A binder at this site has to cover greasy side chains from a helix and nearby strands while also satisfying the polar groups among them, including glutamates that are costly to strip of water. The target is Prp, a ribosomal processing cysteine protease from Bacillota, and the binder is a 121-residue nanobody. All structures and outcomes here are model predictions, and experiments could show different effects on binding.

Target sequence: MTRSKFFIRQGILVGFELRGHSGFGCFGRDIVCAAVSSAALMTANTITEIMGVPADIQEREGFLRVILTDSQANRCRDVLEGFRLHLAEMQKQYPHNIKVIYGGVTNA

Starting nanobody: QVQLQESGGGLVQPGGSLRLSCAASGRISGRYSMSWFRQAPGKEREFVAVARYSDGSTFYADSVQGRFTVSRDDAKNTVYLQMNSLKPEDTAVYYCAILERRGFVGYYTYWGQGTQVTVSA

Co-folded model of the target and the binder:
Amino acid sequence: MTRSKFFIRQGILVGFELRGHSGFGCFGRDIVCAAVSSAALMTANTITEIMGVPADIQEREGFLRVILTDSQANRCRDVLEGFRLHLAEMQKQYPHNIKVIYGGVTNA
Amino acid sequence: QVQLQESGGGLVQPGGSLRLSCAASGRISGRYSMSWFRQAPGKEREFVAVARYSDGSTFYADSVQGRFTVSRDDAKNTVYLQMNSLKPEDTAVYYCAILERRGFVGYYTYWGQGTQVTVSA
């Protein structure tokens, strides 16, 4: 199961965290997990490489976390909301393969 | 440990030109892009340009497109920013940064100290 958390501060998306198994946060032939990981990587790289936003990024095996300041989040709201919506729709179709939750950054 | 050293800033009249340089010292592993940012007084640091590692492409903020050119000399580990047709709005401290891809995500790992560019009559 791929676990994702979207960080919300004062009603605004300010980042996300993705947890899974090895590789892209996925293990084996889990097509849903691979799709989530690919979308997360595209989102993160759009923020840093295309929009030039120096987001706070933690990346390691099976883990990706992206945290933005309030101003950065405002500049990135479309790509963040697009990613959130994408995963929310995938959860509806594959509720046993992906979990999407929402919460604050400082209190996990 | 990587250190970035910018140079070439100064005072210039509107319409003038400057060429900034940023030399990287130390070992940078693998694939990295070299980027320019700027920060005007009282404003947030903003992206200006990048010379990408992956395909050699360049990318520019809308405000500088057509006026600025970024290039890199890999033998010297140096990135350049040619700034033409300078406007008072270009006045800022210009920072060099390394966009490094250690895994699948690029992130800004190293920053220079900055060089002042002032455009005034």

Residues are numbered sequentially along each chain, not by an antibody scheme. At the start, the binder's CDR3 lies across the target's helix around Asn45, Thr48 and Glu49 and reaches the strand bearing Ile57 and Glu59. Binder framework residues meet the target's loop at Gly52 and Pro54.

## G106A

All told, the G106A mutant is predicted to bind more strongly than the starting design. The binder's Gly106, in CDR3, hydrogen-bonds through its backbone to the target's Asn45 and Thr48. Alanine keeps those bonds and adds packing against the target's Glu49. Its methyl group probably fills a little space beside the helix and may steady the loop. The edit is carried forward.

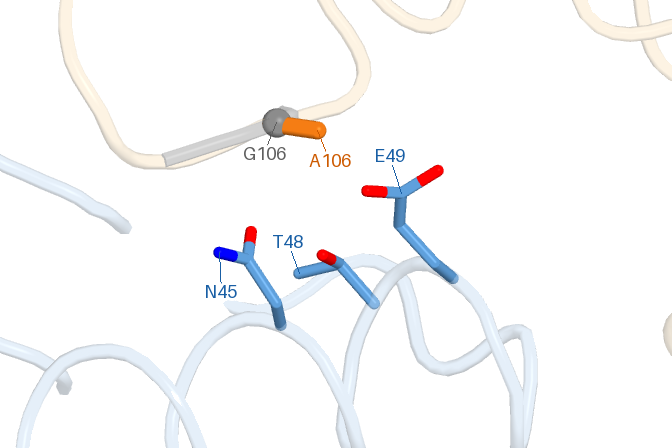
G106A beside the target's Asn45, Thr48 and Glu49, with the old side chain in gray, the new one in orange and target residues in blue. The close-ups each come from a single predicted structure, whose polar contacts are dashed; the text counts only contacts that most of the models share.

## G103R

For G103R, the computed binding improves on the best design so far. Glycine at this CDR3 position only grazes the target's Glu59, whereas arginine lies against Glu59 and Arg60. No salt bridge appears, so the gain plausibly comes from the long side chain covering more of the strand. Arg103 is kept alongside Ala106.

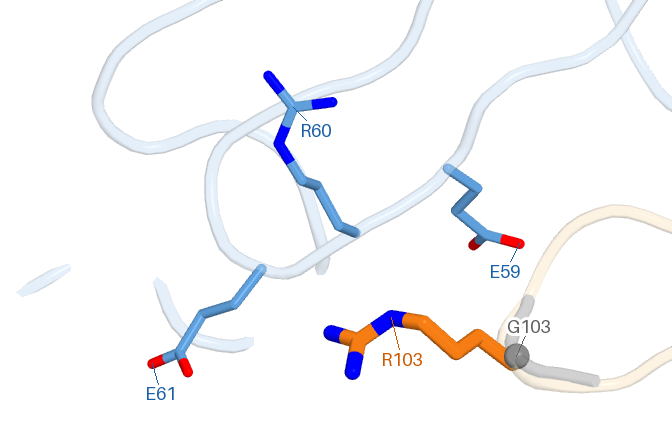
G103R with the target's Glu59, Arg60 and Glu61.

## L99I/A106V

The L99I/A106V mutant's affinity is estimated to be far lower than that of the best design so far. The binder's Leu99 and Ala106 both rest on the target's Glu49, and with both replaced the model cannot place the binder reliably. Branching next to the backbone may crowd the helix, but neither edit can be blamed individually. Both are dropped.

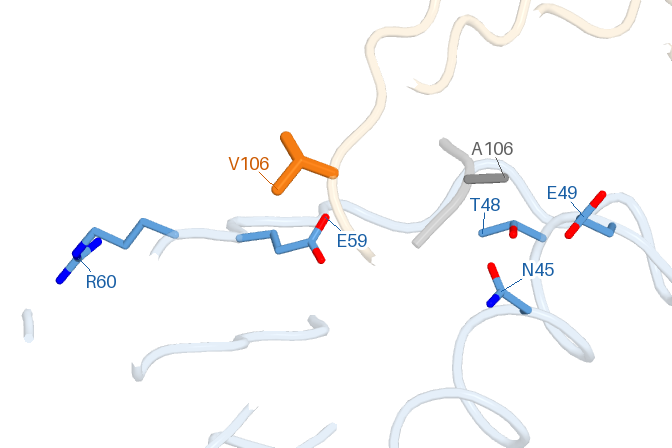
A106V, with the mutant laid onto the earlier design's pose, near the target's Asn45, Thr48, Glu49, Glu59 and Arg60.

## F59S

Introduced into the best design so far, F59S produces essentially no change in predicted binding. The binder's Phe59, in CDR2, only brushes the target's Ile50, and serine makes no lasting contact. The ring evidently contributes little, though removing it gains nothing, so Phe59 stays.

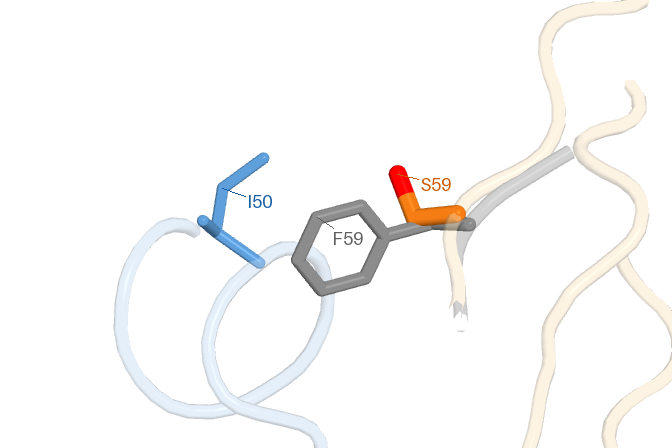
F59S near the target's Ile50.

## A106N

In the A106N mutant, modelled recognition of the target is much poorer than in the best design so far. Alanine sits against the target's Glu49 with its backbone bonded to Asn45 and Thr48, while asparagine yields no dependable pose. A polar amide may fit badly here, but there are no contacts to confirm this. Ala106 stays.

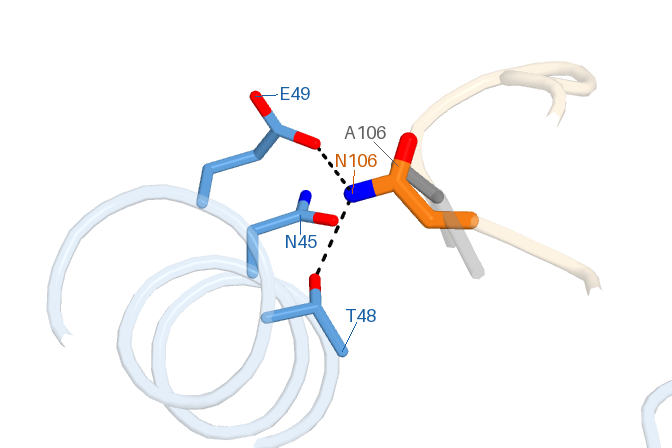
A106N with the target's Asn45, Thr48 and Glu49.

## L99S

Overall, the L99S mutant is expected to bind far more weakly than the best design so far. The binder's Leu99 packs on the target's Glu49, which serine scarcely reaches. Elsewhere in CDR3, Phe104 and Val105 lose their backbone bonds to the target's Glu59, and Val105 leaves the target's Ala44. New hydrogen bonds, from binder Arg101 to target Asn45 and from binder Tyr107 to the target's Glu59 backbone, do not compensate. Leucine seems to brace the whole loop, and it is retained.

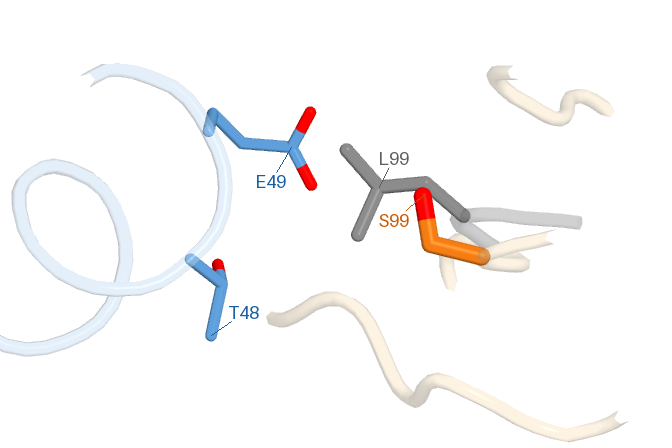
L99S beside the target's Thr48 and Glu49.

## F104L

With F104L, predicted binding weakens relative to the best design so far. The binder's Phe104 packs on the target's Phe24 and Leu41. Leucine keeps the Leu41 contact and the backbone bonds to the target's Asn45 and Glu59 but loses Phe24, while the binder's Leu99 picks up the target's Thr48. A flat ring may suit this surface better than a branched chain. The edit is discarded.

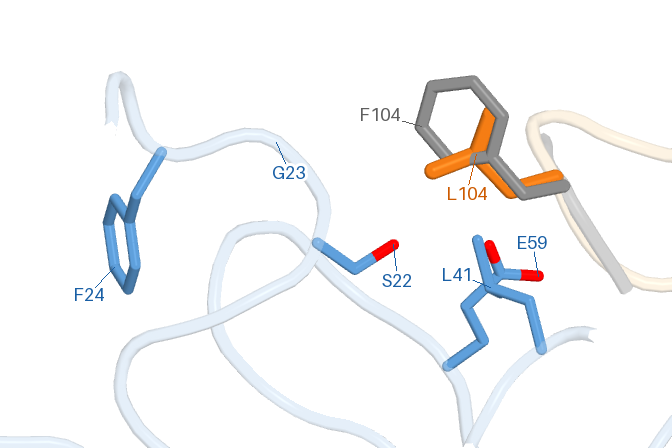
F104L among the target's Ser22, Gly23, Phe24, Leu41 and Glu59.

## V105K

The estimated affinity of the V105K mutant falls far below that of the best design so far. The binder's Val105 nestles between helix and strands, against the target's Ala44, Ile57, Glu59 and Leu64. With lysine, no trustworthy pose emerges. Burying a long, charged side chain in this mostly nonpolar pocket is probably too costly, even with Glu59 nearby. Valine stays.

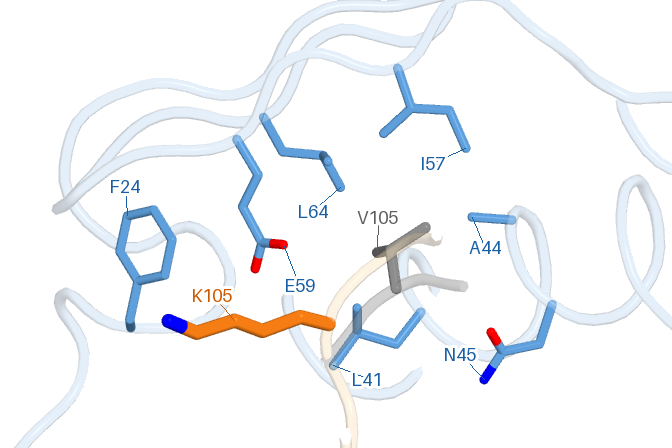
V105K with the target's Phe24, Leu41, Ala44, Asn45, Ile57, Glu59 and Leu64.

## Y107F

Placed in the best design so far, Y107F produces a large loss in predicted binding. The binder's Tyr107 packs on the target's Ile57, and phenylalanine touches both Ile57 and Glu59. However, the pose shifts, and the binder's Tyr108 loses the target's Val53. The missing hydroxyl had no hydrogen bond to the target, so the contacts leave the size of the loss unexplained. Tyr107 is retained.

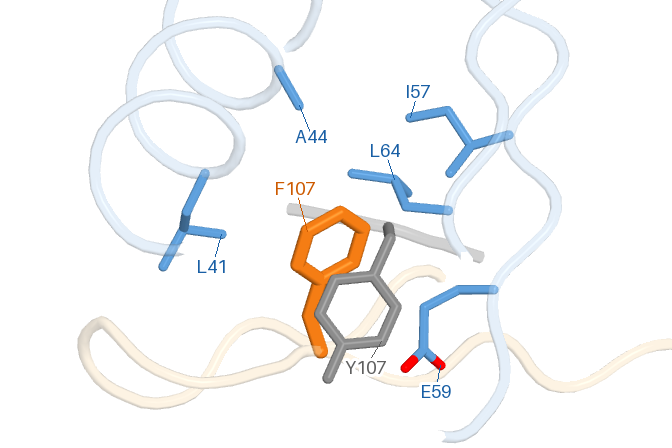
Y107F, with the old binder laid onto the new pose, near the target's Leu41, Ala44, Ile57, Glu59 and Leu64.

## R103P

In the R103P mutant, computed recognition is much poorer than in the best design so far. The binder's Arg103 lies along the target's Glu59 and Arg60, whereas proline leaves the complex without a credible pose. Glycine is tolerated here, so losing the long side chain is unlikely to be the whole cause. Proline's rigid backbone more likely distorts the loop. Arg103 stays.

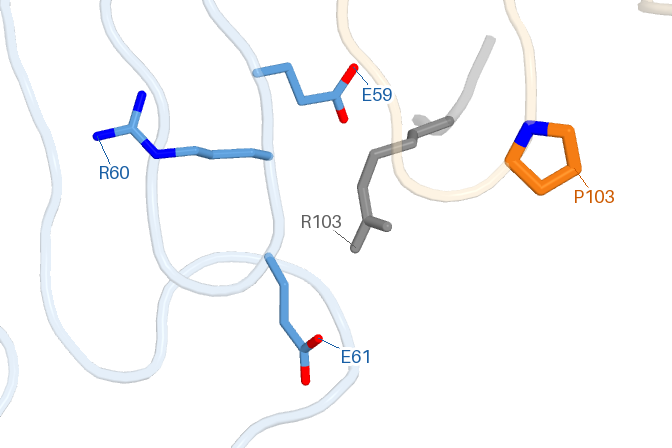
R103P, with the mutant laid onto the earlier design's pose, beside the target's Glu59, Arg60 and Glu61.

## A106Y

On balance, the A106Y mutant is predicted to bind more weakly than the best design so far. Tyrosine keeps alanine's backbone bonds and Glu49 contact and also packs on the target's Asn45. The binder's Ser33 gains a hydrogen bond to target Glu49, and its Leu99 reaches target Thr48. Against that, binder Arg101 loses its salt bridge to Glu49, and binder Val105 leaves the target's Leu64. The ring seems to fit at its neighbors' expense, yet it does less harm than the smaller asparagine, so size is not the only factor. Ala106 stays.

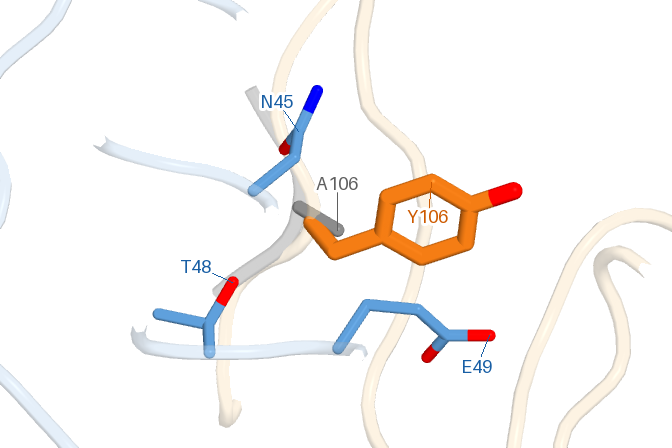
A106Y against the target's Asn45, Thr48 and Glu49.

## R101H

For R101H, modelled binding is greatly weakened relative to the best design so far. The binder's Arg101, in CDR3, forms a salt bridge with the target's Glu49. Histidine, shorter and mostly neutral, hardly meets that residue, and the binder's Val105 also loses the target's Leu64. The charge pair probably helps seat the loop, and arginine is retained.

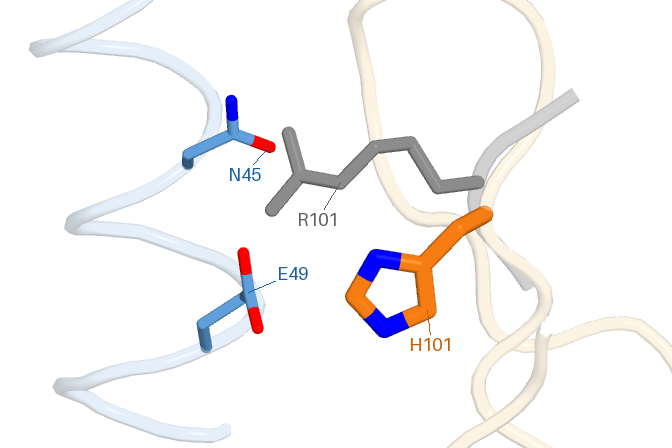
R101H near the target's Asn45 and Glu49.

## F59W/V105R

The F59W/V105R mutant's affinity is estimated to be far lower than that of the best design so far. The edits replace the binder's Phe59, at the fringe by target Ile50, and its Val105, in the pocket by target Ile57 and Leu64. No reliable pose results. The earlier lysine result makes arginine the likelier cause, but tryptophan is not tested alone. Neither is kept.

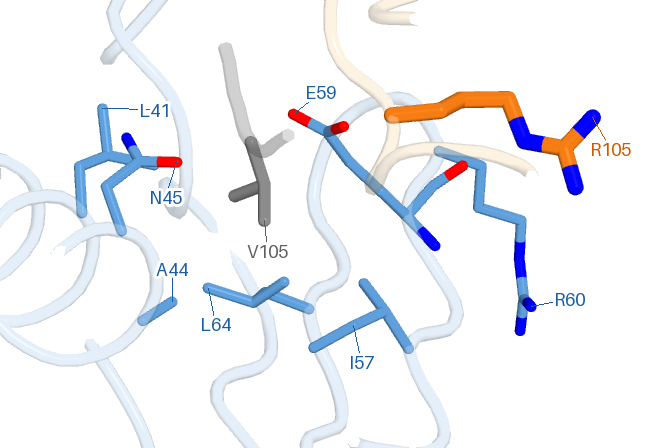
V105R, with the mutant laid onto the earlier design's pose, among the target's Leu41, Ala44, Asn45, Ile57, Glu59, Arg60 and Leu64.

## F104V

Introduced into the best design so far, F104V produces a loss in predicted binding. Like leucine, valine holds on to the target's Leu41 and the backbone bonds to its Asn45 and Glu59, but lacks phenylalanine's contact with target Phe24. This again suggests that a branched aliphatic group substitutes poorly for the ring. The edit is dropped.

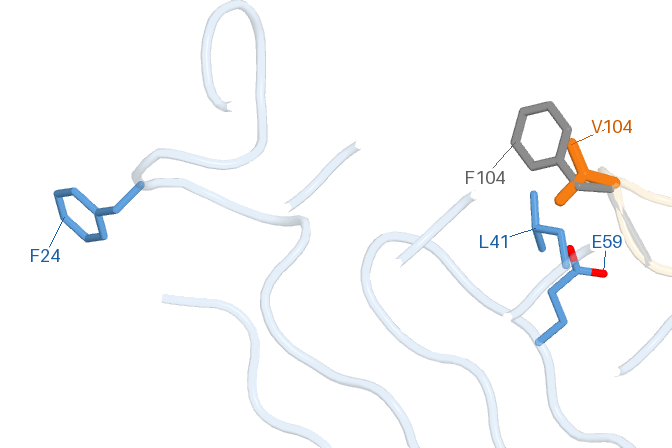
F104V with the target's Phe24, Leu41 and Glu59.

## F59L/F104H

In the F59L/F104H mutant, modelled recognition improves over the best design so far. The binder's Leu59 packs on the target's Ile50, which phenylalanine only brushed. Its His104 keeps the contact with target Leu41 and the backbone bonds to target Asn45 and Glu59. Histidine loses target Phe24, as leucine and valine did, so an improved design can do without that contact. The gain could come from the snugger fit at 59, a flat and more polar ring at 104, or both. The edits are carried forward together.

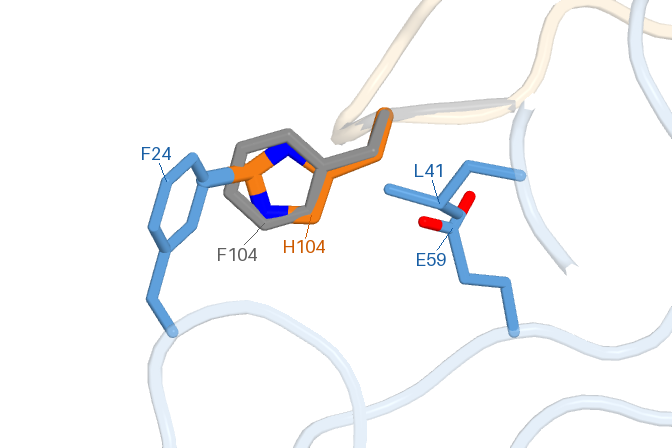
F104H with the target's Phe24, Leu41 and Glu59.

## L99H/Y108I

Taken together, L99H/Y108I is predicted to make binding far weaker than in the best design so far. Histidine gives up Leu99's packing on the target's Glu49 and only skims Thr48. The binder's Tyr108, in CDR3, hydrogen-bonds to the target's Thr48 backbone and covers Thr48, Gly52, Val53 and Pro54, of which isoleucine retains only Pro54. Either loss could matter, and both edits are discarded.

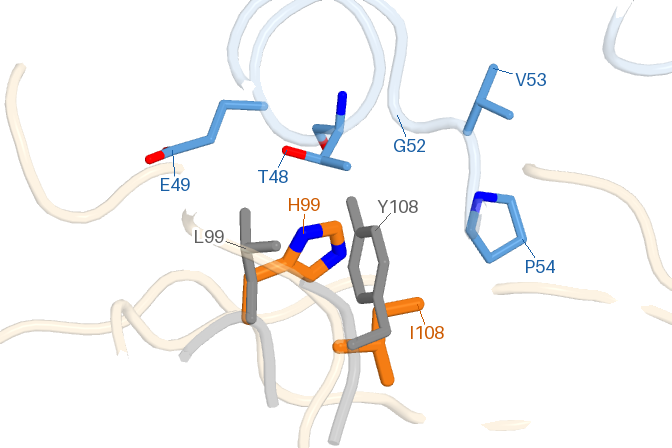
Y108I and L99H near the target's Thr48, Glu49, Gly52, Val53 and Pro54.

## V105A

With V105A, computed binding drops sharply relative to the best design so far. Alanine loses valine's packing on the target's Ala44, Ile57, Glu59 and Leu64, along with the backbone bond to Glu59, and only grazes Leu41 and Asn45. The binder's Tyr108 also leaves target Val53, although its Leu99 gains target Thr48. The pocket apparently needs enough nonpolar bulk to fill it. Val105 stays.

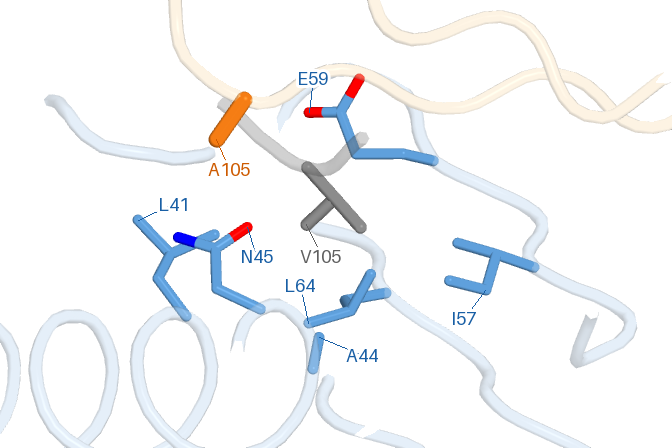
V105A with the target's Leu41, Ala44, Asn45, Ile57, Glu59 and Leu64.

## A106N with Leu59 and His104

Tested in this newer background, A106N gives an estimated affinity far lower than that of the best design so far. This time there is a pose. Asparagine keeps the backbone bonds and trades alanine's packing for hydrogen bonds to the target's Asn45 and Glu49. The binder's Arg52 gains packing on Glu49, but its Arg101 loses the salt bridge, as it did with Tyr106. The amide may compete with Arg101 for the glutamate, a reminder that extra hydrogen bonds need not help. Ala106 stays.

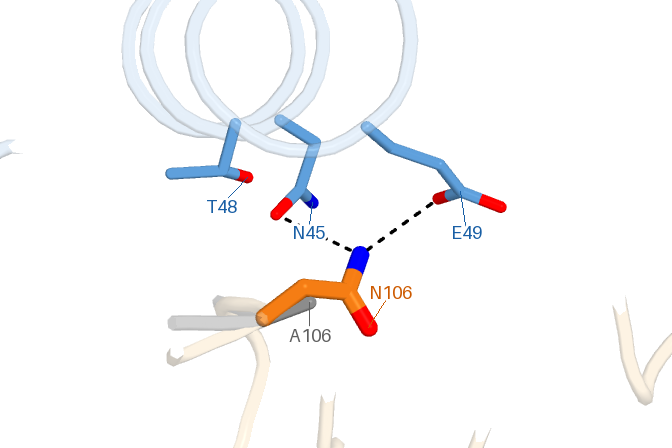
A106N beside the target's Asn45, Thr48 and Glu49.

## What the predictions favor

The best design overall is F59L/G103R/F104H/G106A. It has a confidently modelled interface and is predicted to bind far better than the starting nanobody.

Final nanobody: QVQLQESGGGLVQPGGSLRLSCAASGRISGRYSMSWFRQAPGKEREFVAVARYSDGSTLYADSVQGRFTVSRDDAKNTVYLQMNSLKPEDTAVYYCAILERRRHVAYYTYWGQGTQVTVSA

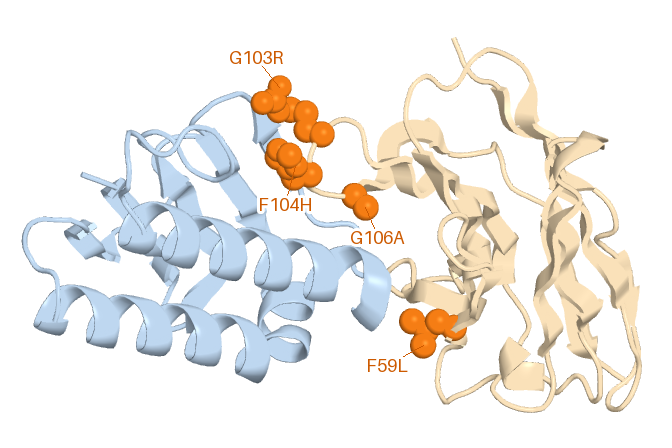
The whole final complex, with the target in pale blue, the binder in pale orange and side chains that differ from the start as orange spheres.

The predictions favor a CDR3 whose backbone bonds to the target's Asn45, Thr48 and Glu59, anchored by a compact hydrophobic side chain, Val105, in the pocket lined by target Ala44, Ile57 and Leu64. Around the target's Glu49, they favor Arg101 for the salt bridge, with Leu99 and a small Ala106 for packing. Binder Tyr107 covers target Ile57, and Tyr108 spans the target's surface from Thr48 to Pro54, where framework residues add support.

Toward the edges, the modelled interface benefits from a long Arg103 along the target's strand. A flat ring is preferred at binder position 104, with histidine supported only in combination with Leu59 against the target's Ile50.

The changes to avoid, by these predictions, are charge or lost bulk at binder position 105, asparagine or tyrosine at 106, serine at 99, proline at 103 and phenylalanine at 107. Every mutant seen to break the salt bridge between binder Arg101 and target Glu49 is predicted to bind more weakly, even when it adds contacts elsewhere.